The target was a PqqD family protein from Ignavibacteriota.

Target sequence: MSTFFIPENLAVSDSGFLFLPNTGETFSLNEMGRVIFRMLQQKRSEEEIIAEICSEYQVDRSIVSRDVDDFVSQLKNYSLIKVA

Starting nanobody, numbered sequentially along the chain: QVQLQESGGGLVMTGGSLRLSCAVSGRASGIYAMAWFRQAPGKEREFVSGMILGDGITYSADSVKDRFTISRDKTKNTVYLQMNSLKPEDTAVYYCAAVRNATAIRFGDESDYDYWGQGTQVTVSS

Backbone model:
């Protein structure tokens, strides 16, 4: 079971603008990125996120799984999330 | 395919102003973000200012945020960089960059942008 945490020092705006105070870096998330990030903030597992997107958007699971994996990896690379 | 063409560069005196334009052609729908980068002689290319096209949110590097403004004309598929109070250290080739279908971007990361223009020279004389 994979669980992710949002760093406490991450500043997040309502519009999906993200700011890392320690590096001064600024990020933006598109609509789907904001949907996924919201579920991460709610402490949903990757498996739960994939299932919810498949249900809500009627998209093939293999596509959703790949896209979620890629996005999560991108967030880790940016230091916007951490693995528990 | 997306093509970007910068214009508006040139020679300007310190304290002057220029407005750069980036015309977007080809399949411009679906562009998530656009940005301006610049590269001075002997330096790495650096982020200047960027915009998320869907909601118009902008972000500029600290060194220019009080002087440069990024804007967009939705009807002309054109993004602008208004550069005021220009300094000799602003001398560089300015590049327009764009990305389609991105879930997230780091504004200052060149690798997050897939499409680039050829650049336009801005020279600020003292």
């Amino acid at each position: 079971m994979s669980t992710f945490f949002i760093p406490e020092n991450l500043a997040v705006s309502d519009s999906g603008f993200l700011f890392l105070p320690n590096t001064g870096e600024t990020f933006s998330l598109n609509e789907m990125g904001r949907v996924i990030f919201r579920m991460l903030q709610q402490k949903r597992s990757e498996e739960e996120i994939i299932a919810e997107i498949c249900s809500e958007y009627q998209v093939d699971r293999s596509i959703v799984s790949r896209d979620v994996d890629d996005f999560v990896s991108q967030l880790k690379n940016y230091s916007l999330i951490k693995v528990a | 395919q997306v093509q970007l063409q910068e214009s508006g560069g040139g020679l300007v005196m310190t304290g002057g102003s220029l407005r750069l334009s980036c015309a977007v052609s080809g399949r411009a729908s679906g562009i998530y973000a656009m940005a301006w980068f610049r590269q001075a002689p002997g330096k790495e290319r650096e982020f200047v200012s960027g915009m998320i096209l869907g909601d118009g949110i902008t972000y500029s590097a600290d060194s220019v945020k009080d002087r440069f403004t990024i804007s967009r004309d939705k009807t002309k598929n054109t993004v602008y960089l208004q550069m005021n109070s220009l300094k000799p250290e602003d001398t560089a080739v300015y590049y327009c960059a764009a990305v389609r279908n991105a879930t997230a971007i780091r504004f200052g990361d060149e690798s997050d942008y897939d499409y680039w223009g050829q650049g336009t020279q801005v020279t600020v004389s003292s």

All structures and binding effects described here were computed, not measured.

## Round 1: D55N

D55N replaced an acid in the binder's CDR2 with its neutral amide. The starting design had no reliable pose, so D55 had no known partners. The predicted effect on binding was an impairment, and the starting design remained the incumbent. The variant could not be placed reliably either, leaving no contacts to explain the loss.

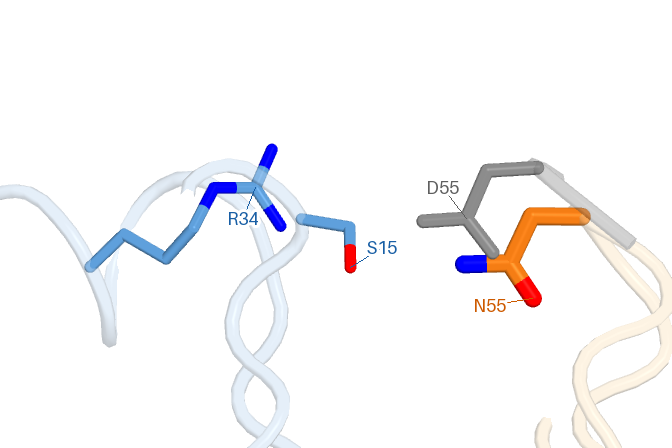
D55N near target S15 and R34, with the old side chain gray, the new one orange and target residues blue. These views use one predicted model apiece and draw its polar contacts as dashes; the text follows the consensus of the predictions, so the two can differ.

## Round 2: N101D

N101D added a negative charge to the binder's CDR3, where N101 likewise had no known partners. The modeled complex suggested tighter binding, and the variant became the incumbent. It now had a defined pose, yet D101 made no consistent contact with the target. Any benefit may have been indirect, perhaps through the shape of the loop.

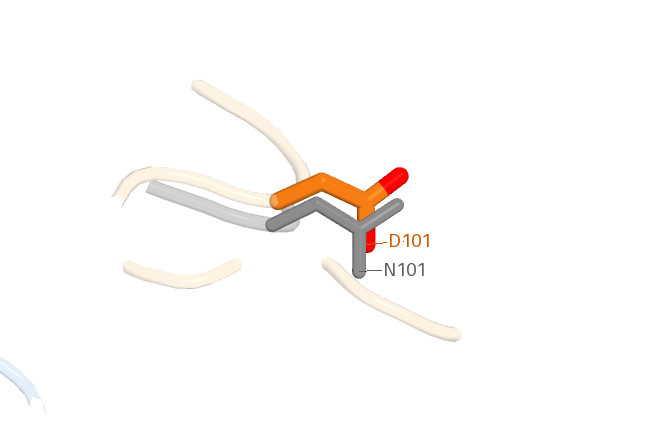
N101D, with no target residue close enough to be drawn.

## Round 3: Y32H/A104L/I105V

Binder Y32, in CDR1, hydrogen-bonded to target S28 and the N30 backbone and rested against N30. In CDR3, the A104 backbone bonded to target Q74, and I105 paired backbone to backbone with target S28. Y32H/A104L/I105V was predicted to make the binder less sticky and was dropped. The pose became uncertain, and the loss could not be assigned to any one mutation.

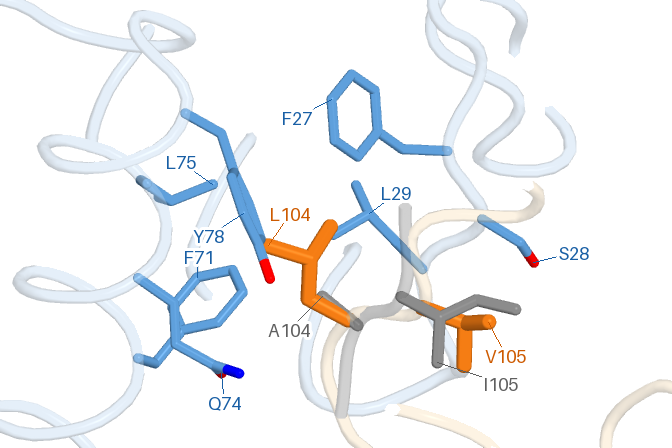
A104L and I105V among target F27, S28, L29, F71, Q74 and Y78.

## Round 4: Y32H/T103P/R106L

Y32H was next combined with T103P and R106L in CDR3. Besides the Y32 contacts, this involved T103, which shared a backbone bond with target N30 and packed against N30 and F71. Binder R106 lay along target E25, F27 and Y78, forming a salt bridge to E25 and a bond from its backbone to Y78.

The computed effect on binding was strongly negative, and the incumbent stayed. No dependable pose emerged. Leucine cannot form the salt bridge, a plausible cost that was not tested separately.

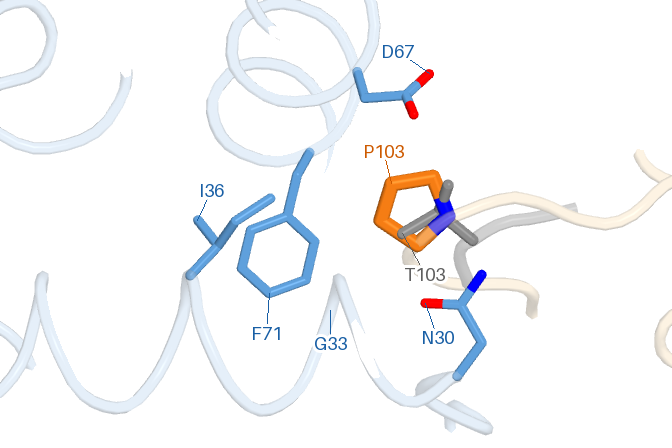
T103P near target N30, G33, I36, D67 and F71.

## Round 5: A102S/R106P/F107M

All of these mutations fell in CDR3. The binder's A102 backbone bonded to target N30, and R106 held the salt bridge to target E25. F107 covered target F17, T26, F27 and S28 and paired with the T26 backbone.

The variant was predicted to engage the target far less tightly than the incumbent and was discarded. It had no settled pose. Proline at 106 removed the charge and may have distorted a stretch that paired with the target's strand, though the other mutations could have contributed.

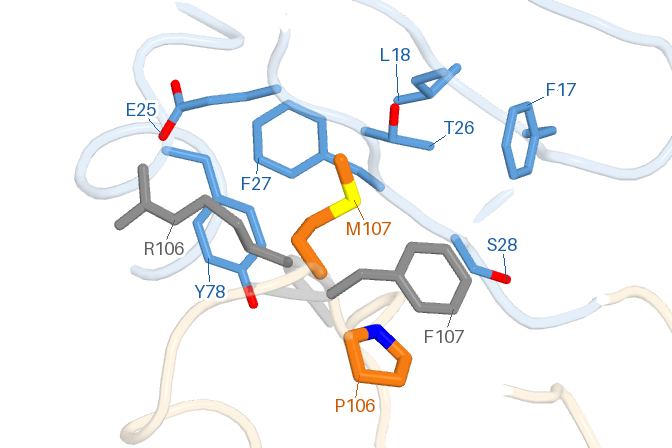
R106P and F107M, laid onto the earlier design's pose, with target F17, E25, T26, F27, S28 and Y78.

## Round 6: Y32E

Y32E put an acid in place of the binder ring that contacted target S28 and N30. The prediction was a large impairment, so tyrosine stayed. The model could no longer position the binder with confidence. Glutamate probably lacked the flat surface that suited this spot, and its charge may have been costly to shield from water.

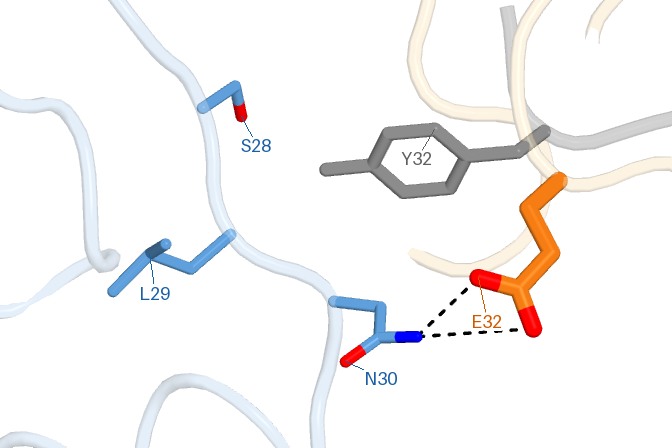
Y32E beside target S28, L29 and N30.

## Round 7: A104G/R106K/F107T

These mutations shrank the binder's A104, whose backbone bonded to target Q74; R106, the partner of target E25; and F107, which lay across the target's strands around T26. The modeled complex suggested tighter binding, and all were carried forward.

G104 kept the Q74 bond, and K106 reproduced the arginine's contacts. T107 retained the backbone pairing and added hydrogen bonds to the side chain and backbone of target T26, while giving up F17 and S28. Binder I52 now reached target F17, and binder Y59 left T26. The threonine's hydroxyl was a plausible source of the gain, but it was not isolated.

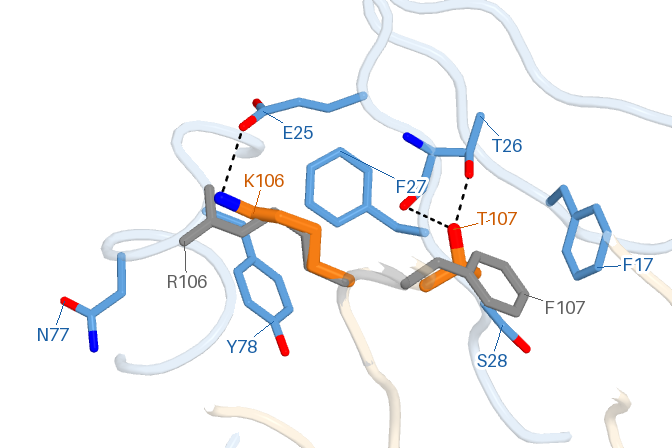
R106K and F107T with target F17, E25, T26, F27, S28 and Y78.

## Round 8: G104L

G104L added a large hydrophobic side chain where the binder had only a backbone bond to target Q74. It was predicted to make the binder less sticky, and glycine was retained.

The leucine kept that bond and packed against target L29, F71, Q74, Y78 and L80, and binder Y32 gained a bond to the L29 backbone. However, binder I52 lost target F17, and the K106 backbone lost its bond to Y78. Fitting leucine into this version of the loop may have displaced other contacts.

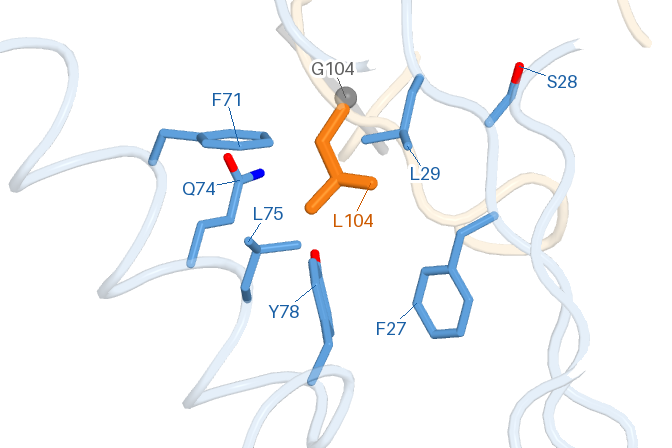
G104L among target F27, L29, F71, Q74, L75 and Y78.

## Round 9: G30S/T103P/I105V

The binder's G30, in CDR1, had no lasting target contact. T103 paired with the backbone of target N30 and touched F71, while I105 paired with target S28. The predicted effect of G30S/T103P/I105V was strongly negative, and the incumbent held. Without a credible pose, the cause stayed unclear. I105V had also appeared in the round 3 loss, but never alone.

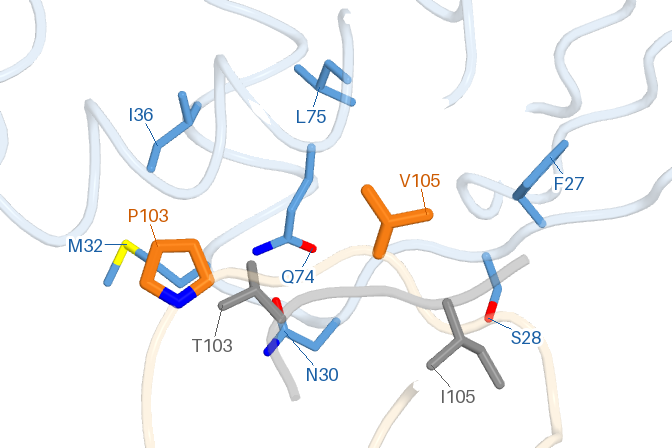
T103P and I105V near target F27, S28, N30, Q74 and L75.

## Round 10: I52V/T103P/G104L

Binder I52, in CDR2, packed against target F17 and S28. T103 contacted target N30 and F71, and G104 offered only its backbone bond to Q74. The binder bearing I52V/T103P/G104L was predicted to engage the target more tightly and became the incumbent.

L104 lost the Q74 bond but filled a pocket of target F27, L29, F71, Q74, L75, Y78 and L80. P103 kept the N30 backbone pairing and the F71 contact, whereas V52 only grazed S28. Binder D101 gained a bond to target N30, the Y32 backbone partner shifted from target N30 to L29, and K106 lost its backbone bond to Y78.

Since G104L alone had scored worse, its context mattered. Proline may have shaped the loop to seat the leucine better, or the smaller valine may have made room.

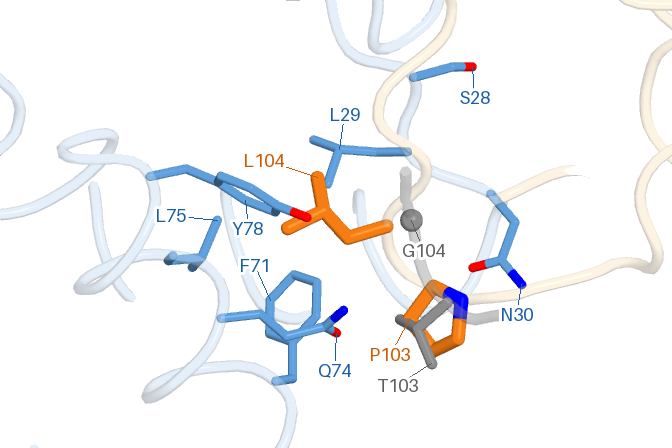
T103P and G104L with target L29, N30, F71, Q74, L75 and Y78.

## Round 11: T107M

Binder T107 hydrogen-bonded to target T26 and packed against T26 and F27. T107M was a probable wash in the prediction, so threonine stayed. Methionine kept the backbone pairing, lost the other bonds to T26 and reached target S28. Extra packing may have offset the lost bonds, which suggested that the hydroxyl was not essential.

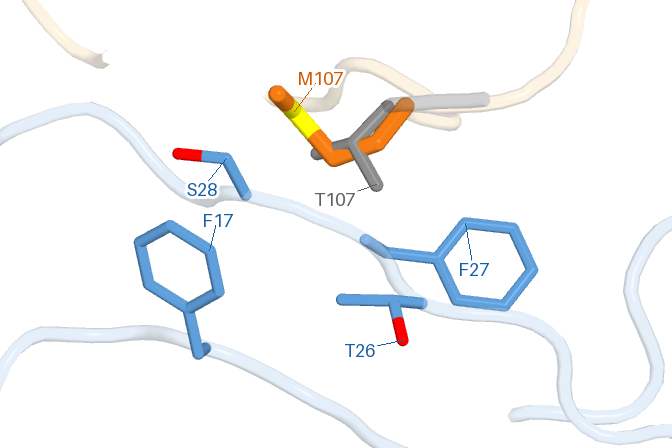
T107M beside target F17, T26, F27 and S28.

## Round 12: D112E

D112E lengthened an acidic side chain in the binder's CDR3 that had no regular contact with the target. The modeled complex suggested tighter binding, and the mutation was kept. E112 hydrogen-bonded to target Y78. The extra methylene probably brought the carboxylate within reach of the tyrosine's hydroxyl.

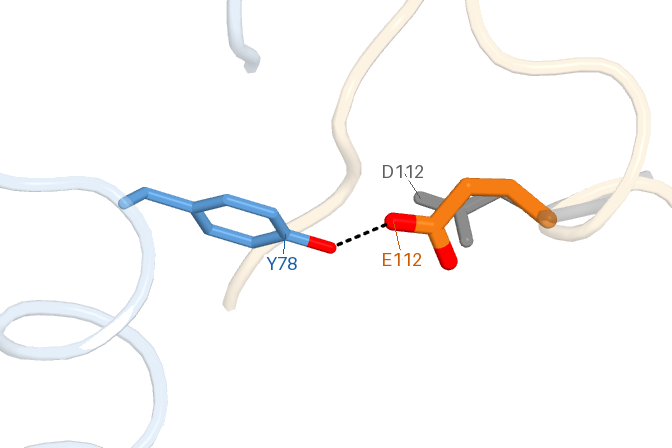
D112E with target Y78.

## Round 13: Y32H

Binder Y32 at this point bonded to target S28 and the L29 backbone and leaned on N30. Y32H alone was predicted to make the binder stickier and entered the incumbent.

H32 kept the S28 bond, lost the L29 bond and packed against S28, L29 and N30. Elsewhere, binder V52 reached target F17, D55 bonded to target S15, and I105 packed against S28. The smaller polar ring may have let the binder settle closer. The losses in rounds 3 and 4 could thus have come from the accompanying mutations or the earlier loop.

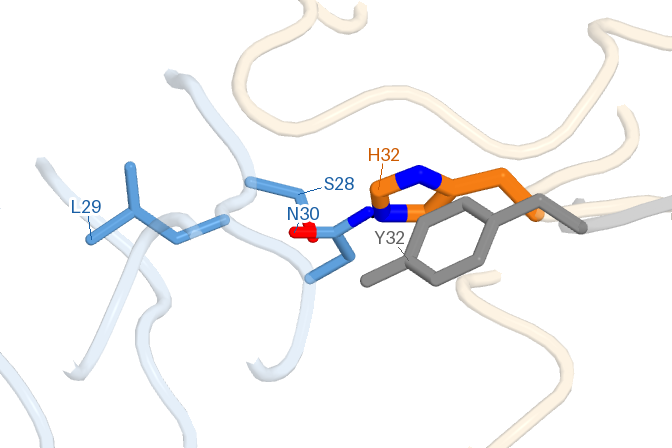
Y32H beside target S28, L29 and N30.

## Round 14: L104V

L104V shortened the binder side chain that filled the target's hydrophobic pocket. The computed effect was about neutral, and leucine stayed. Valine still touched target L29, F71, Q74, L75 and Y78 but fell short of F27 and L80. Reaching those residues apparently mattered little in this setting.

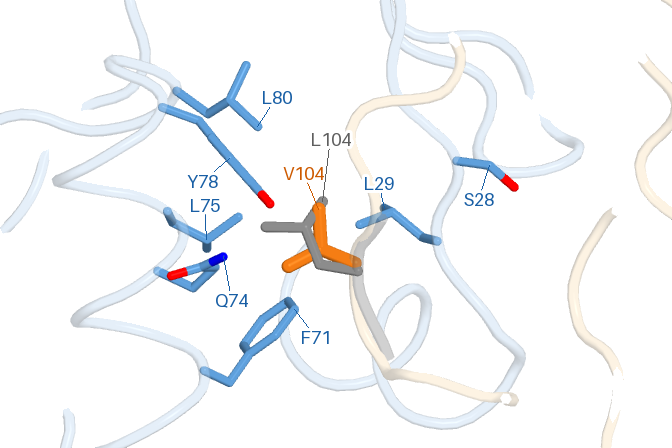
L104V among target L29, F71, Q74, L75, Y78 and L80.

## Round 15: I57M/P103L/L104R

Binder I57, in CDR2, rested on target F17. P103 contacted target N30 and F71, and L104 occupied the pocket. The variant was predicted to engage the target far less tightly and was dropped. No trustworthy pose remained. Directing a charged arginine into a hydrophobic pocket was the likeliest problem, although losing the proline's rigidity or changing I57 may also have hurt.

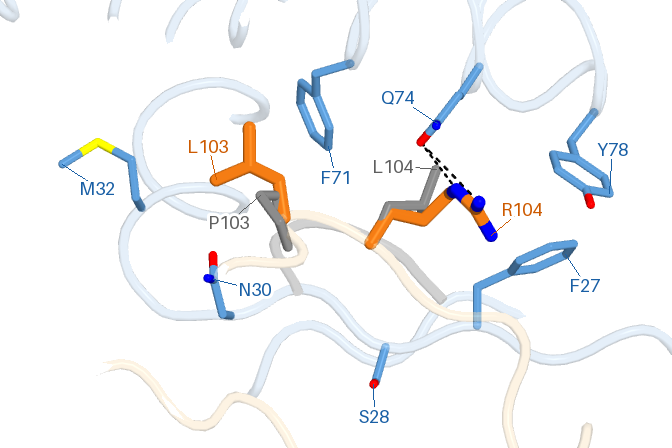
P103L and L104R near target F27, N30, F71, Q74 and Y78.

## Round 16: A102T/L104I/T107M

The binder's A102 backbone bonded to target N30, L104 sat in the pocket, and T107 bonded to target T26. Together the mutations were a predicted impairment, and the incumbent was unchanged.

T102 kept its bond, I104 missed target L75 and L80, and of the T26 bonds M107 kept only the backbone pairing. The contacts of binder D55 with target S15 and of the I105 side chain with S28 also disappeared. T107M alone had been neutral, which pointed to the other mutations or to the combination.

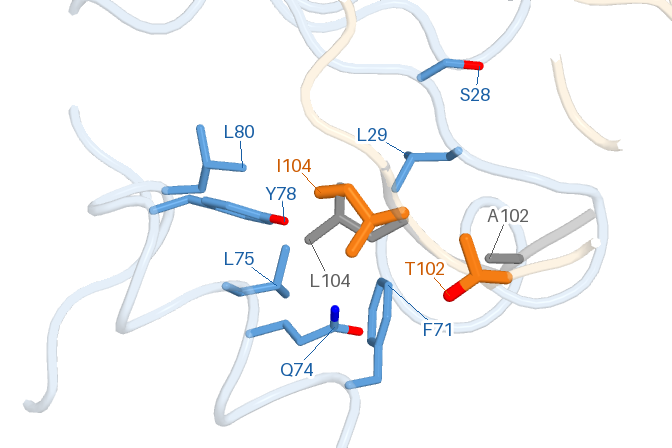
A102T and L104I with target S28, L29, F71, L75, Y78 and L80.

## Round 17: I57E/L104M/K106R

Binder I57 packed against target F17, L104 filled the pocket, and K106 formed the salt bridge to target E25. The modeled complex suggested looser binding, so these mutations were not kept.

E57 still touched F17, M104 reached the same pocket residues, and R106 preserved the salt bridge. However, binder V52 lost target F17 and E112 lost its bond to target Y78. An acid against the phenylalanine ring may have been unfavorable, but no mutation was isolated.

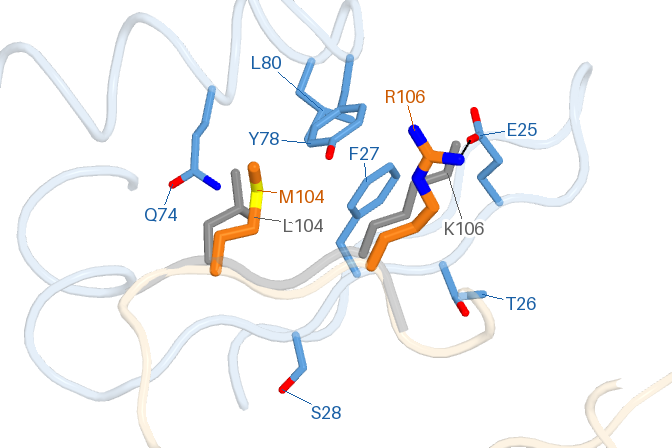
L104M and K106R with target E25, F27, Q74, Y78 and L80.

## What the target wants

The best design came from round 13. It carried Y32H/I52V/N101D/T103P/A104L/R106K/F107T/D112E, had a confidently modeled interface and was predicted to bind far better than the start.

Final sequence: QVQLQESGGGLVMTGGSLRLSCAVSGRASGIHAMAWFRQAPGKEREFVSGMVLGDGITYSADSVKDRFTISRDKTKNTVYLQMNSLKPEDTAVYYCAAVRDAPLIKTGDESEYDYWGQGTQVTVSS

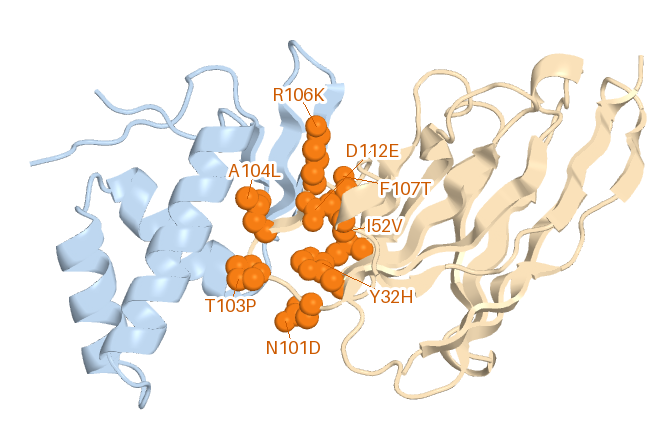
The final complex, with the target pale blue, the binder pale orange and side chains that differ from the start as orange spheres.

The predictions favored a CDR3 running along the target's strand, with the backbones of binder residues 103, 105 and 107 paired to target N30, S28 and T26. They favored a hydrophobic side chain at binder 104, in the pocket around target L29, F71, L75 and Y78. Leucine and valine did about equally well, but leucine had improved the design only together with P103 and V52. Binder 106 suited a positive charge facing target E25, while 107 accepted threonine or methionine.

Around this core, the predictions favored a small polar ring at binder 32 against target S28 to N30, aspartate at 101 near N30, and glutamate at 112 to reach Y78. Binder V52, I57 and Y59 covered target F17 with nonpolar surface, and D55 bonded to target S15.

The clearest thing to avoid was glutamate at binder 32. Variants with arginine at 104, an acid at 57, valine at 105 or no positive charge at 106 were also predicted to bind worse, although each of those changes was tested only alongside others.